Mutating a helical minibinder against SAWADEE homeodomain homolog 1

The surface this binder covers is made of several beta strands, their neighbouring loops and a short helix near the start of the target chain. It is largely hydrophobic, with charged side chains scattered among the nonpolar ones. The target is Protein SAWADEE homeodomain homolog 1 from the plant family Orobanchaceae, possibly just one domain of it, and the binder has 72 residues in three helices.

Target sequence: MPAPTISASEAAKVLPDLIFEAKSAKDSAWFDVASFLSYRVLCSGELVVRARFSGFGKEEDEWVSLKKAIRERSIPLENSECHKVNVGDLMLCYREADDATLYCDAHVVEIERKPHGSDECTCIFVVRYDHDNFEDKVTLGKLCCRPTKSVSEEIEEHKPVLFEPFEMQKMLM

Starting binder: QAERELAAFLDALEAELAQEGSRAFKYIVIAILIKILREYPGFKPAQEMLDRLIAQLEEEEEEEERARRRRQ

The predicted pose of the binder on its target:
């Protein structure tokens, strides 16, 4: 049963540099994680971590659910990539509110494809936000895709396939 | 004291891994284990868990590559 011993430094070399986002309980919006500060298991058995949000001080730290409120960072789309968005996809979408702008989970419900060059996307995406079912019309610049399938398809002959080129600063203190 | 709290967290984490087999969740767990080992070098429960998880992911990747090649 013994697996080979590997140091944290060695593991970082063979594994993808992951950048995470976490969902704040205050507004159900996702924010980049600068670091994980502490770890706890609740009486319910739920795993929670203390998250420092990028760009915020310790006053905004939160205990967040590891399974429900932490995930690999969503990926902004370049204009040439609008074809990757499909009806039914879960996306992270930039939503404007009264005096705040928040990135919220949404599903794509309709796409109005329009001819455009690779330098600019003029397509219109209709999304429905998961937490309140409000529908919004947005452009590609407000959308970020979930990374799971893009990683597999973009890796040609990498060993291991597990590595992705992500910025480390959002995971580390 | 802090090691006891971490060991309890890792025990719960390993139980959750047994239920949740997604690759995305495994990546999150690896990132956490690396962070823990940077603060607590040589903490055996974290090191052993990391070693097993990496070996598991490497095996899964190999199986997926073989499946893709057979579809060709």
């Amino acid at each position: 049963m013994p697996a080979p011993t590997i140091s944290a430094s060695e593991a970082a070399k063979v594994l993808p540099d992951l950048i995470f986002e976490a969902k704040s309980a205050k507004d159900s919006a996702w924010f980049d994680v600068a670091s994980f500060l502490s770890y706890r298991v609740l009486c319910s058995g739920e795993l929670v971590v203390r998250a420092r949000f990028s760009g915020f001080g310790k006053e905004e730290d939160e205990w967040v659910s590891l399974k429900k409120a932490i995930r690999e960072r969503s990926i902004p789309l370049e204009n040439s990539e609008c074809h990757k968005v499909n009806v039914g996809d879960l996306m992270l979408c930039y939503r404007e509110a009264d005096d705040a702008t928040l990135y919220c989970d949404a599903h794509v419900v309709e796409i109005e494809r329009k001819p455009h060059g690779s330098d600019e996307c003029t397509c219109i995406f209709v999304v429905r936000y998961d937490h309140d079912n409000f529908e919004d019309k947005v452009t590609l610049g407000k959308l970020c895709c979930r990374p799971t399938k893009s990683v597999s398809e973009e890796i040609e002959e990498h060993k291991p396939v597990l590595f992705e080129p992500f910025e480390m600063q959002k995971m580390l203190m | 004291q802090a090691e006891r709290e971490l060991a309890a967290f890792l025990d719960a984490l390993e139980a959750e891994l047994a239920q949740e087999g997604s690759r995305a969740f495994k990546y999150i767990v690896i990132a956490i284990l690396i962070k823990i080992l940077r603060e607590y070098p040589g903490f055996k429960p974290a090191q052993e868990m990391l070693d097993r998880l990496i070996a598991q992911l490497e095996e899964e990747e190999e199986e997926e590559e073989r499946a893709r090649r057979r579809r060709q």

Nothing here is measured: the structures are computed, and each change in binding reflects how a predictive model rates that variant's interface. Every step mutates the reference, meaning the best binder so far, and is compared with it.

1. What do F25I, K35L and E65F do together? In the binder's second helix, Phe25 rests on target Leu66 and Lys35 grazes target Phe36 and Tyr39, while Glu65 in the third helix has no lasting contact. Predicted binding is much weaker, so the reference stays. Leu35 settles against the target from Phe36 to Tyr39, but Ile25 hardly reaches Leu66 and Phe65 finds no partner. The binder shifts, and its Glu16 loses a salt bridge to target Lys67. These losses may outweigh the new packing, though no single mutation can be blamed.

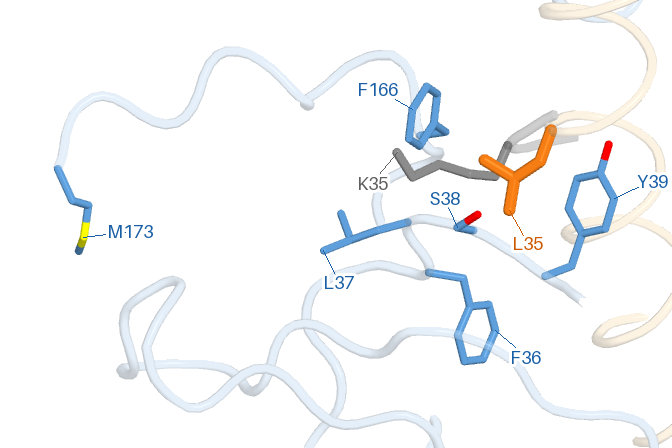
K35L beside target Phe36, Leu37, Ser38 and Tyr39, with the old side chain in gray, the new one in orange and target residues in blue. Only one of the repeated predictions is pictured each time, with dashes for its possible hydrogen bonds; the description keeps to bonds found in a majority of the models.

2. How does F25W fare, replacing the ring that lies on target Leu66? Predicted affinity rises, and this variant becomes the reference. Trp25 touches both Leu66 and Lys67 in that target loop, probably because the broader indole can cover the leucine and the lysine's hydrocarbon stem at once. The binder also shifts, bringing its Lys35 onto target Phe20 and its Ile34 and Arg38 onto target Pro16 while giving up some other contacts, so the benefit may not be purely local.

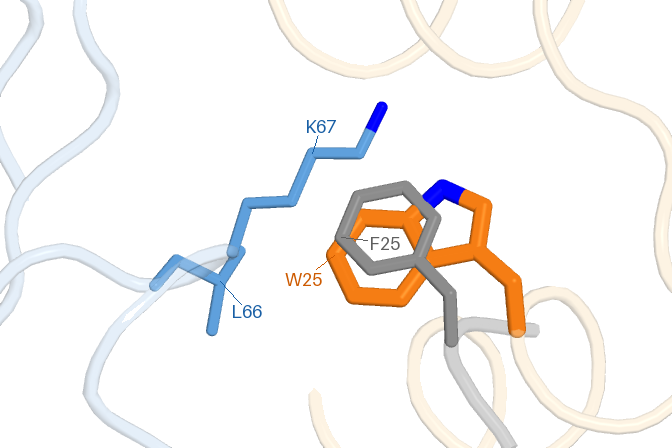
F25W next to target Leu66 and Lys67.

3. What follows from F9Y, which adds a hydroxyl to a first-helix ring lying against target Tyr39, Arg40, Leu47 and Val49? The result is a predicted loss. Tyr9 hydrogen-bonds to the backbone of target Val48 and reaches Val41, but leaves Val49. A hydroxyl entering a mostly nonpolar site must shed its water, and the new bond may not repay that cost. Phe9 stays.

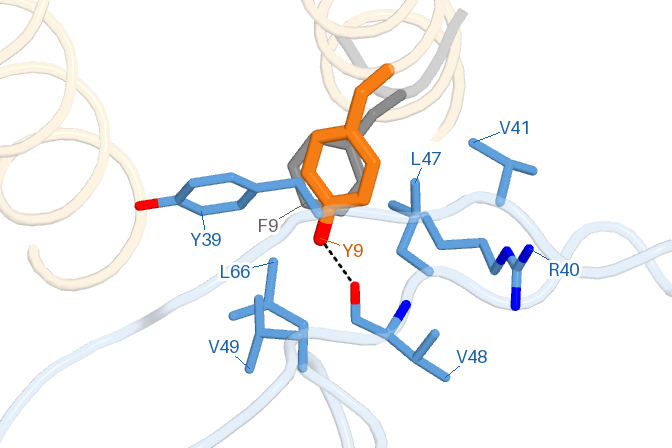
F9Y among target Tyr39, Arg40, Val41, Leu47, Val48 and Val49.

4. Does E20D matter, shortening the binder loop residue that forms a salt bridge with target Lys67? Predicted binding is about the same, and the reference is unchanged. Asp20 keeps the bridge and also lies against the lysine. A flexible lysine can presumably meet an acid of either length.

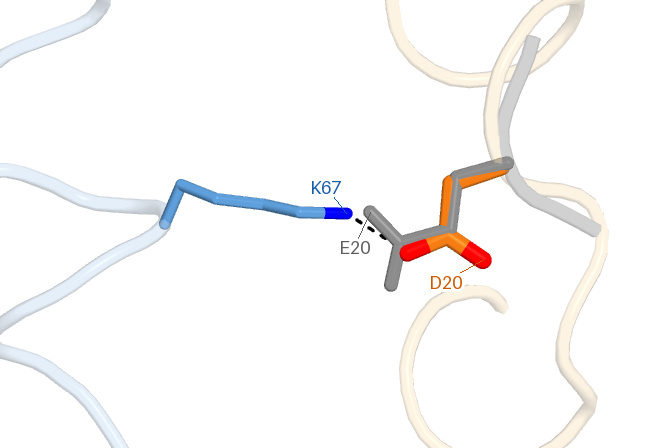
E20D near target Lys67, with the old binder laid onto the new pose.

5. What about L13R, at the first-helix leucine that touches target Leu47? Predicted affinity falls steeply, and Leu13 is retained. The variant has no reliably modelled placement on the target, so its contacts cannot be read. A likely explanation is that a long, charged side chain is a poor substitute where two leucines meet away from water.

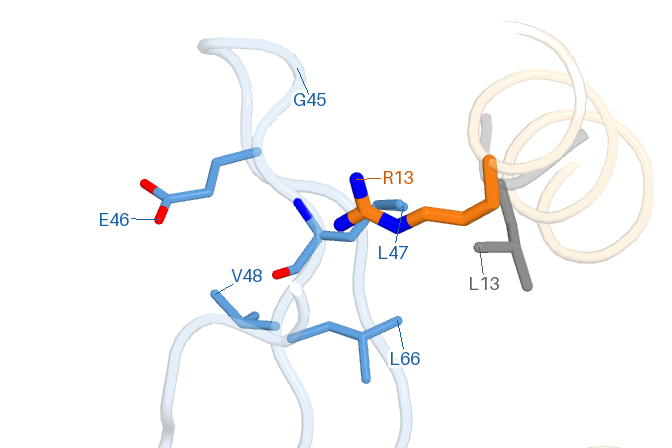
L13R near target Glu46, Leu47 and Leu66, with the variant laid onto the earlier design's pose.

6. What happens with E5Y, where the binder's first helix only brushes target Tyr39 and Arg40? Predicted affinity holds roughly level, and the mutation is not kept. Tyr5 lies against Arg40, as aromatic rings often do, while binder Glu20 loses its salt bridge to target Lys67. The two changes may offset each other, or neither may count for much.

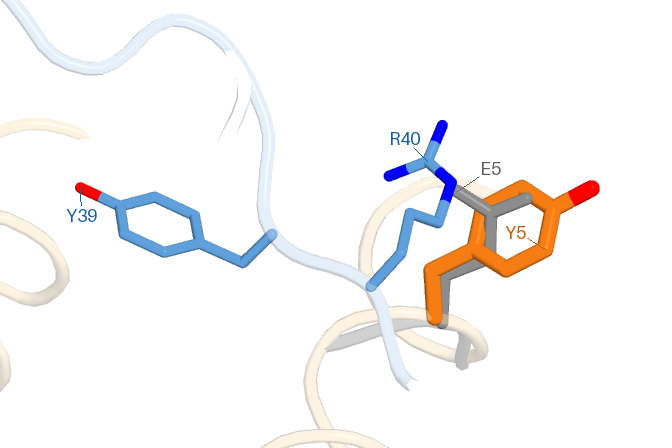
E5Y beside target Tyr39 and Arg40.

7. How do E20D, I32V and E59A combine? Binder Glu20 pairs with target Lys67, Ile32 in the second helix sits on target Phe36 and Leu66, and Glu59 in the third has no steady partner. There is no clear predicted gain or loss, so the reference stands. Asp20 again keeps the bridge, and Ala59 stays clear of the target. Val32 holds Leu66 and trades Phe36 for Tyr39, suggesting that this hydrophobic patch can accept a slightly smaller branched residue.

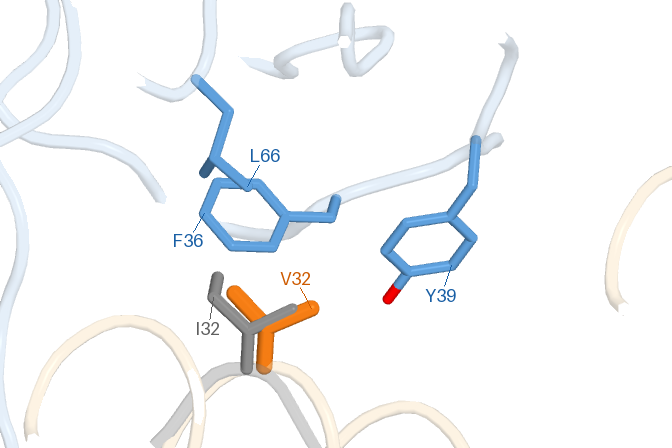
I32V among target Phe36, Tyr39 and Leu66.

8. What comes of L6M, A8V and I36V? Binder Leu6 and Ile36, from the first and second helices, both press on target Tyr39, and binder Ala8 skims target Val41. This variant is expected to be a weaker binder and is set aside. The new residues keep the same partners, although binder Phe9 comes away from target Val49. The fit around Tyr39 may be less snug, but the contacts do not single out a cause.

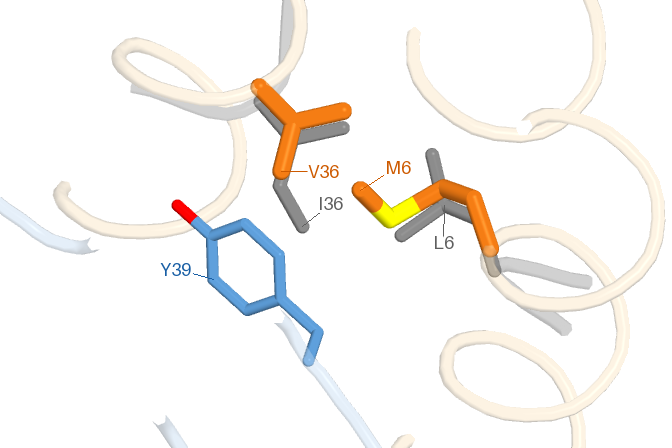
L6M and I36V beside target Tyr39.

9. Where do L13A, W25F and I32V lead? Binder Leu13 touches target Leu47, Trp25 covers target Leu66 and Lys67, and Ile32 meets target Phe36 and Leu66. Predicted affinity decreases, leaving the reference in place. The binder takes a different pose: Ala13 scarcely reaches Leu47, Phe25 touches Leu47, Leu66 and Lys67, and Val32 meets only Tyr39. All three side chains shrink, so lost hydrophobic bulk is a plausible cause. Undoing the mutation from step 2 may contribute, but the effects are not separated.

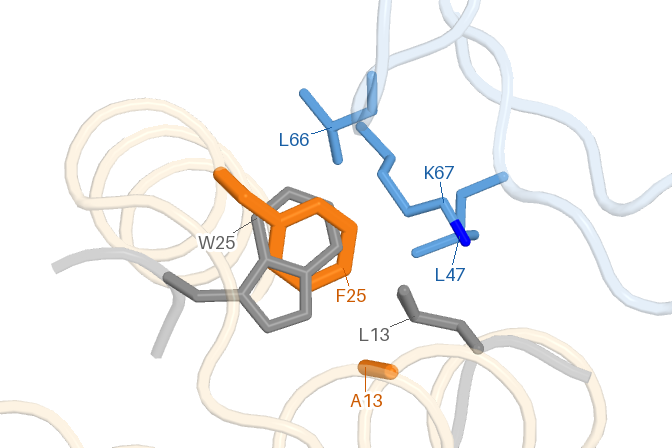
W25F and L13A near target Leu47, Leu66 and Lys67.

10. What is the effect of Y27L, at a second-helix tyrosine that now leans on target Val151? Predicted binding hardly changes, and the mutation is dropped. Leu27 reaches the same valine, so that contact seems not to need a ring or a hydroxyl. As the binder shifts, its Arg38 exchanges contact with target Pro16 for a salt bridge to target Asp17.

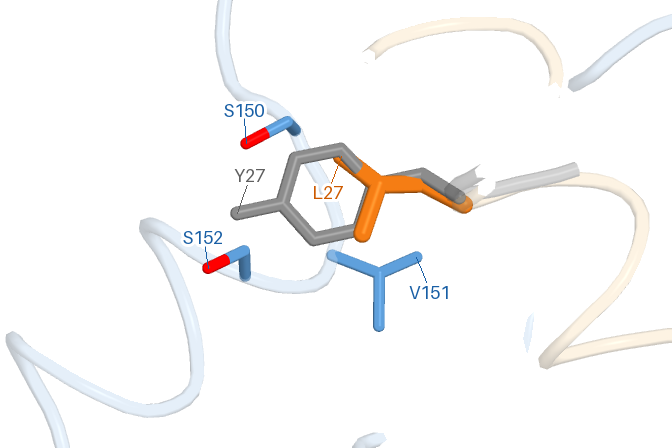
Y27L near target Ser150, Val151 and Ser152, with the old binder laid onto the new pose.

11. What does A8V do alone, given that binder Ala8 only skims target Val41? Predicted affinity is essentially unchanged, and the reference remains. Val8 makes no firmer contact than alanine does. This suggests that the predicted loss in step 8 owes more to L6M, I36V or the combination than to A8V itself.

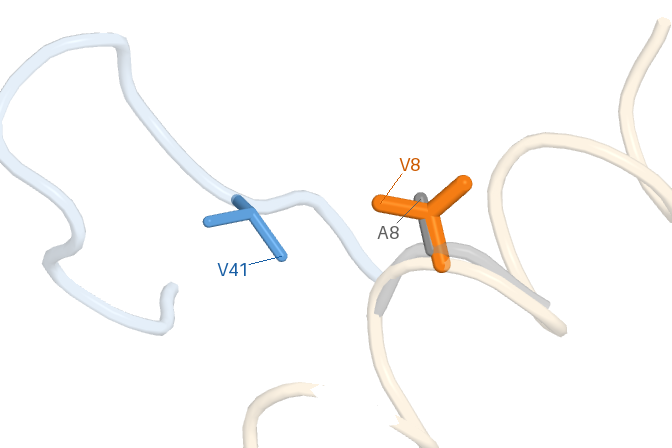
A8V beside target Val41.

12. How does the binder respond to A24S, Y27R and R71N? Its Tyr27 touches target Val151, while Ala24 in the second helix and Arg71 near the chain's end have no lasting contacts. Predicted binding is stronger, and all three mutations pass into the new reference. Arg27 lies along target Leu18 and forms a salt bridge with target Glu72, whereas Ser24 and Asn71 make no steady contact. The pose shifts, and binder Gln1 gains hydrogen bonds to target Ser38 and the backbone of Tyr39. Arginine is the likeliest contributor, with a stem suited to the leucine and a charge suited to the acid, but it is not tested alone.

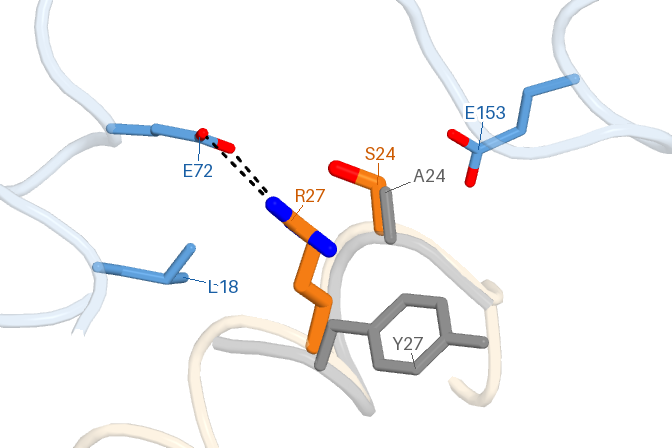
Y27R and A24S, shown with target Leu18, Glu72 and Glu153 and with the old binder laid onto the new pose.

13. What does I54F bring to the third helix, where Ile54 touches target Ile6? Predicted affinity falls, so Ile54 stays. Phe54 reaches target Ala11, Leu15 and Ile155 as well as Ile6, but the binder moves and its Gln1 loses its hold on target Ser38 and Tyr39. Making room for the ring may disturb the fit elsewhere, a reminder that extra local contacts need not improve a whole interface.

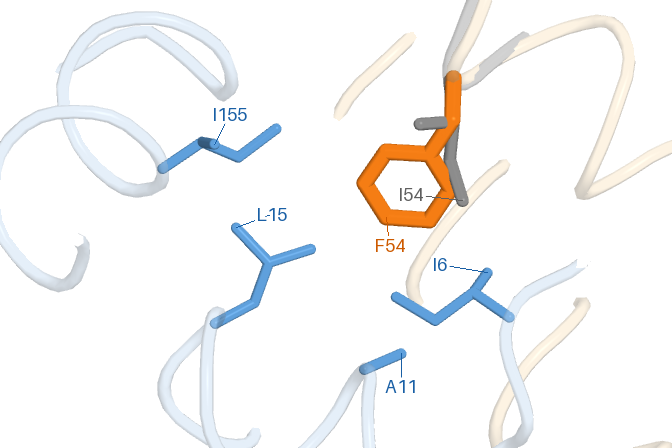
I54F among target Ile6, Ala11, Leu15 and Ile155, with the old binder laid onto the new pose.

14. What results from I34V, D51N and I54V? Binder Ile34 in the second helix rests on target Ala12 and Leu15, while in the third helix Asp51 grazes target Ile6 and Ile54 sits against it. Predicted binding stays about level, and none of the mutations is adopted. Val34 only brushes target Ala8 and Ala11, Asn51 touches target Thr5 and hydrogen-bonds to the Ile6 backbone, and Val54 keeps its contact with Ile6. The new bond could offset looser packing, or each change could simply be minor.

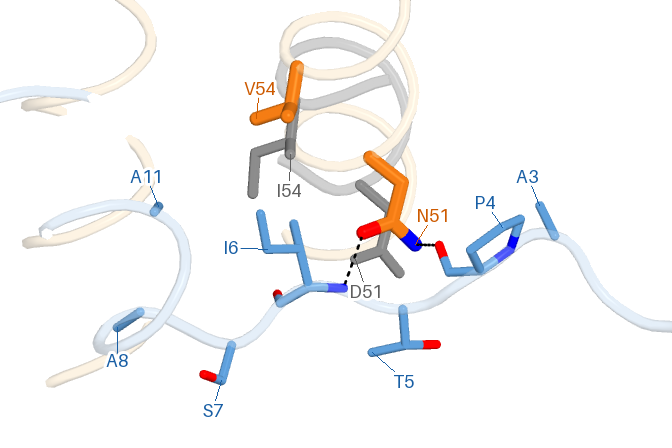
D51N and I54V along the target segment from Ala3 to Ala11, including Thr5 and Ile6.

15. And what if the mutations are A8V, I34V and D51N? Binder Ala8 and Asp51 lightly touch target Val41 and Ile6 respectively, and Ile34 lies on target Ala12 and Leu15. The variant is expected to bind about as well as the reference, which stays. In a shifted pose, Val34 keeps both partners, Val8 remains marginal and Asn51 merely skims target Ser7 and Ala8. The backbone hydrogen bond from step 14 is absent, so it appears not to be a dependable feature of Asn51.

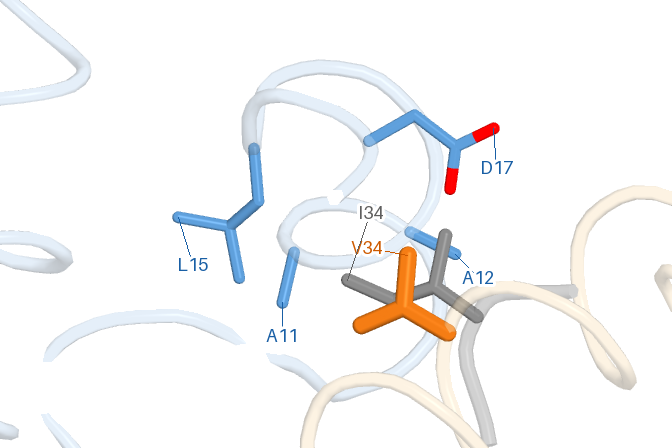
I34V near target Ala11, Ala12, Leu15 and Asp17.

16. What does I34V do by itself, trimming the side chain that meets target Ala12 and Leu15? Predicted affinity shows no real change, and Ile34 is retained. Val34 keeps Ala12 but leaves Leu15, and the binder shifts so that its Leu37 also touches target Ala12. Together with steps 14 and 15, this suggests that the target's short helix accepts either branched side chain.

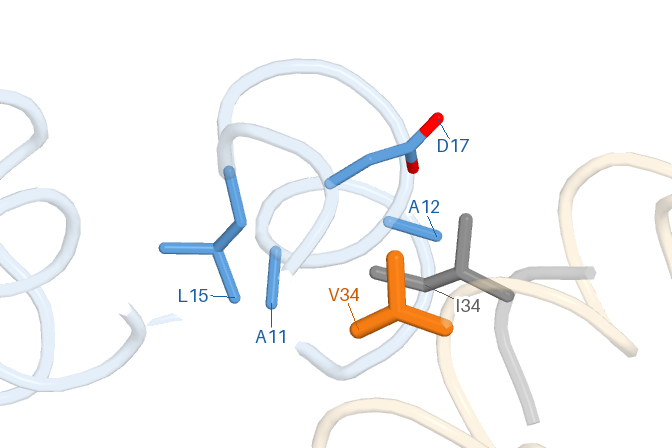
I34V shown with target Ala11, Ala12, Leu15 and Asp17.

The best design overall is the reference from step 12, carrying A24S, F25W, Y27R and R71N. Its interface is modelled with confidence, and its predicted binding is much stronger than that of the starting binder.

Final binder: QAERELAAFLDALEAELAQEGSRSWKRIVIAILIKILREYPGFKPAQEMLDRLIAQLEEEEEEEERARRRNQ

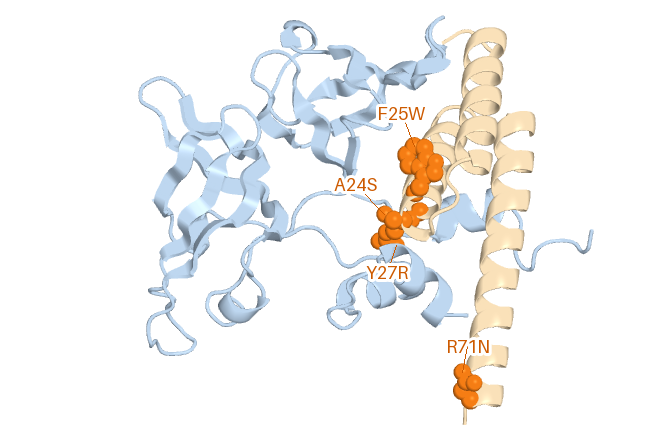
The whole final complex, with the target in pale blue, the binder in pale orange and the side chains that differ from the start as orange spheres.

The predictions favor a hydrophobic face built from the binder's first two helices. Phenylalanine suits position 9, against target Tyr39, Arg40, Leu47 and Val49, and leucine suits position 13, against target Leu47. Tryptophan at 25, covering target Leu66 and Lys67, is the only single mutation with a predicted gain. Binder Leu6 and Ile36 are best left on target Tyr39, while Ile28 and Ala31, never varied, cover target Phe20.

Around that face, the modelled interface pairs opposite charges: an acid of either length at binder position 20 with target Lys67 and, with less certain credit, arginine at 27 with target Glu72. Valine appears tolerated at binder positions 8 and 34, and in combinations at 32 and 54, without a predicted gain. The predictions argue against a hydroxyl on the ring at 9, arginine at 13, a bulky ring at 54, and shrinking the side chains at 13, 25 and 32 together.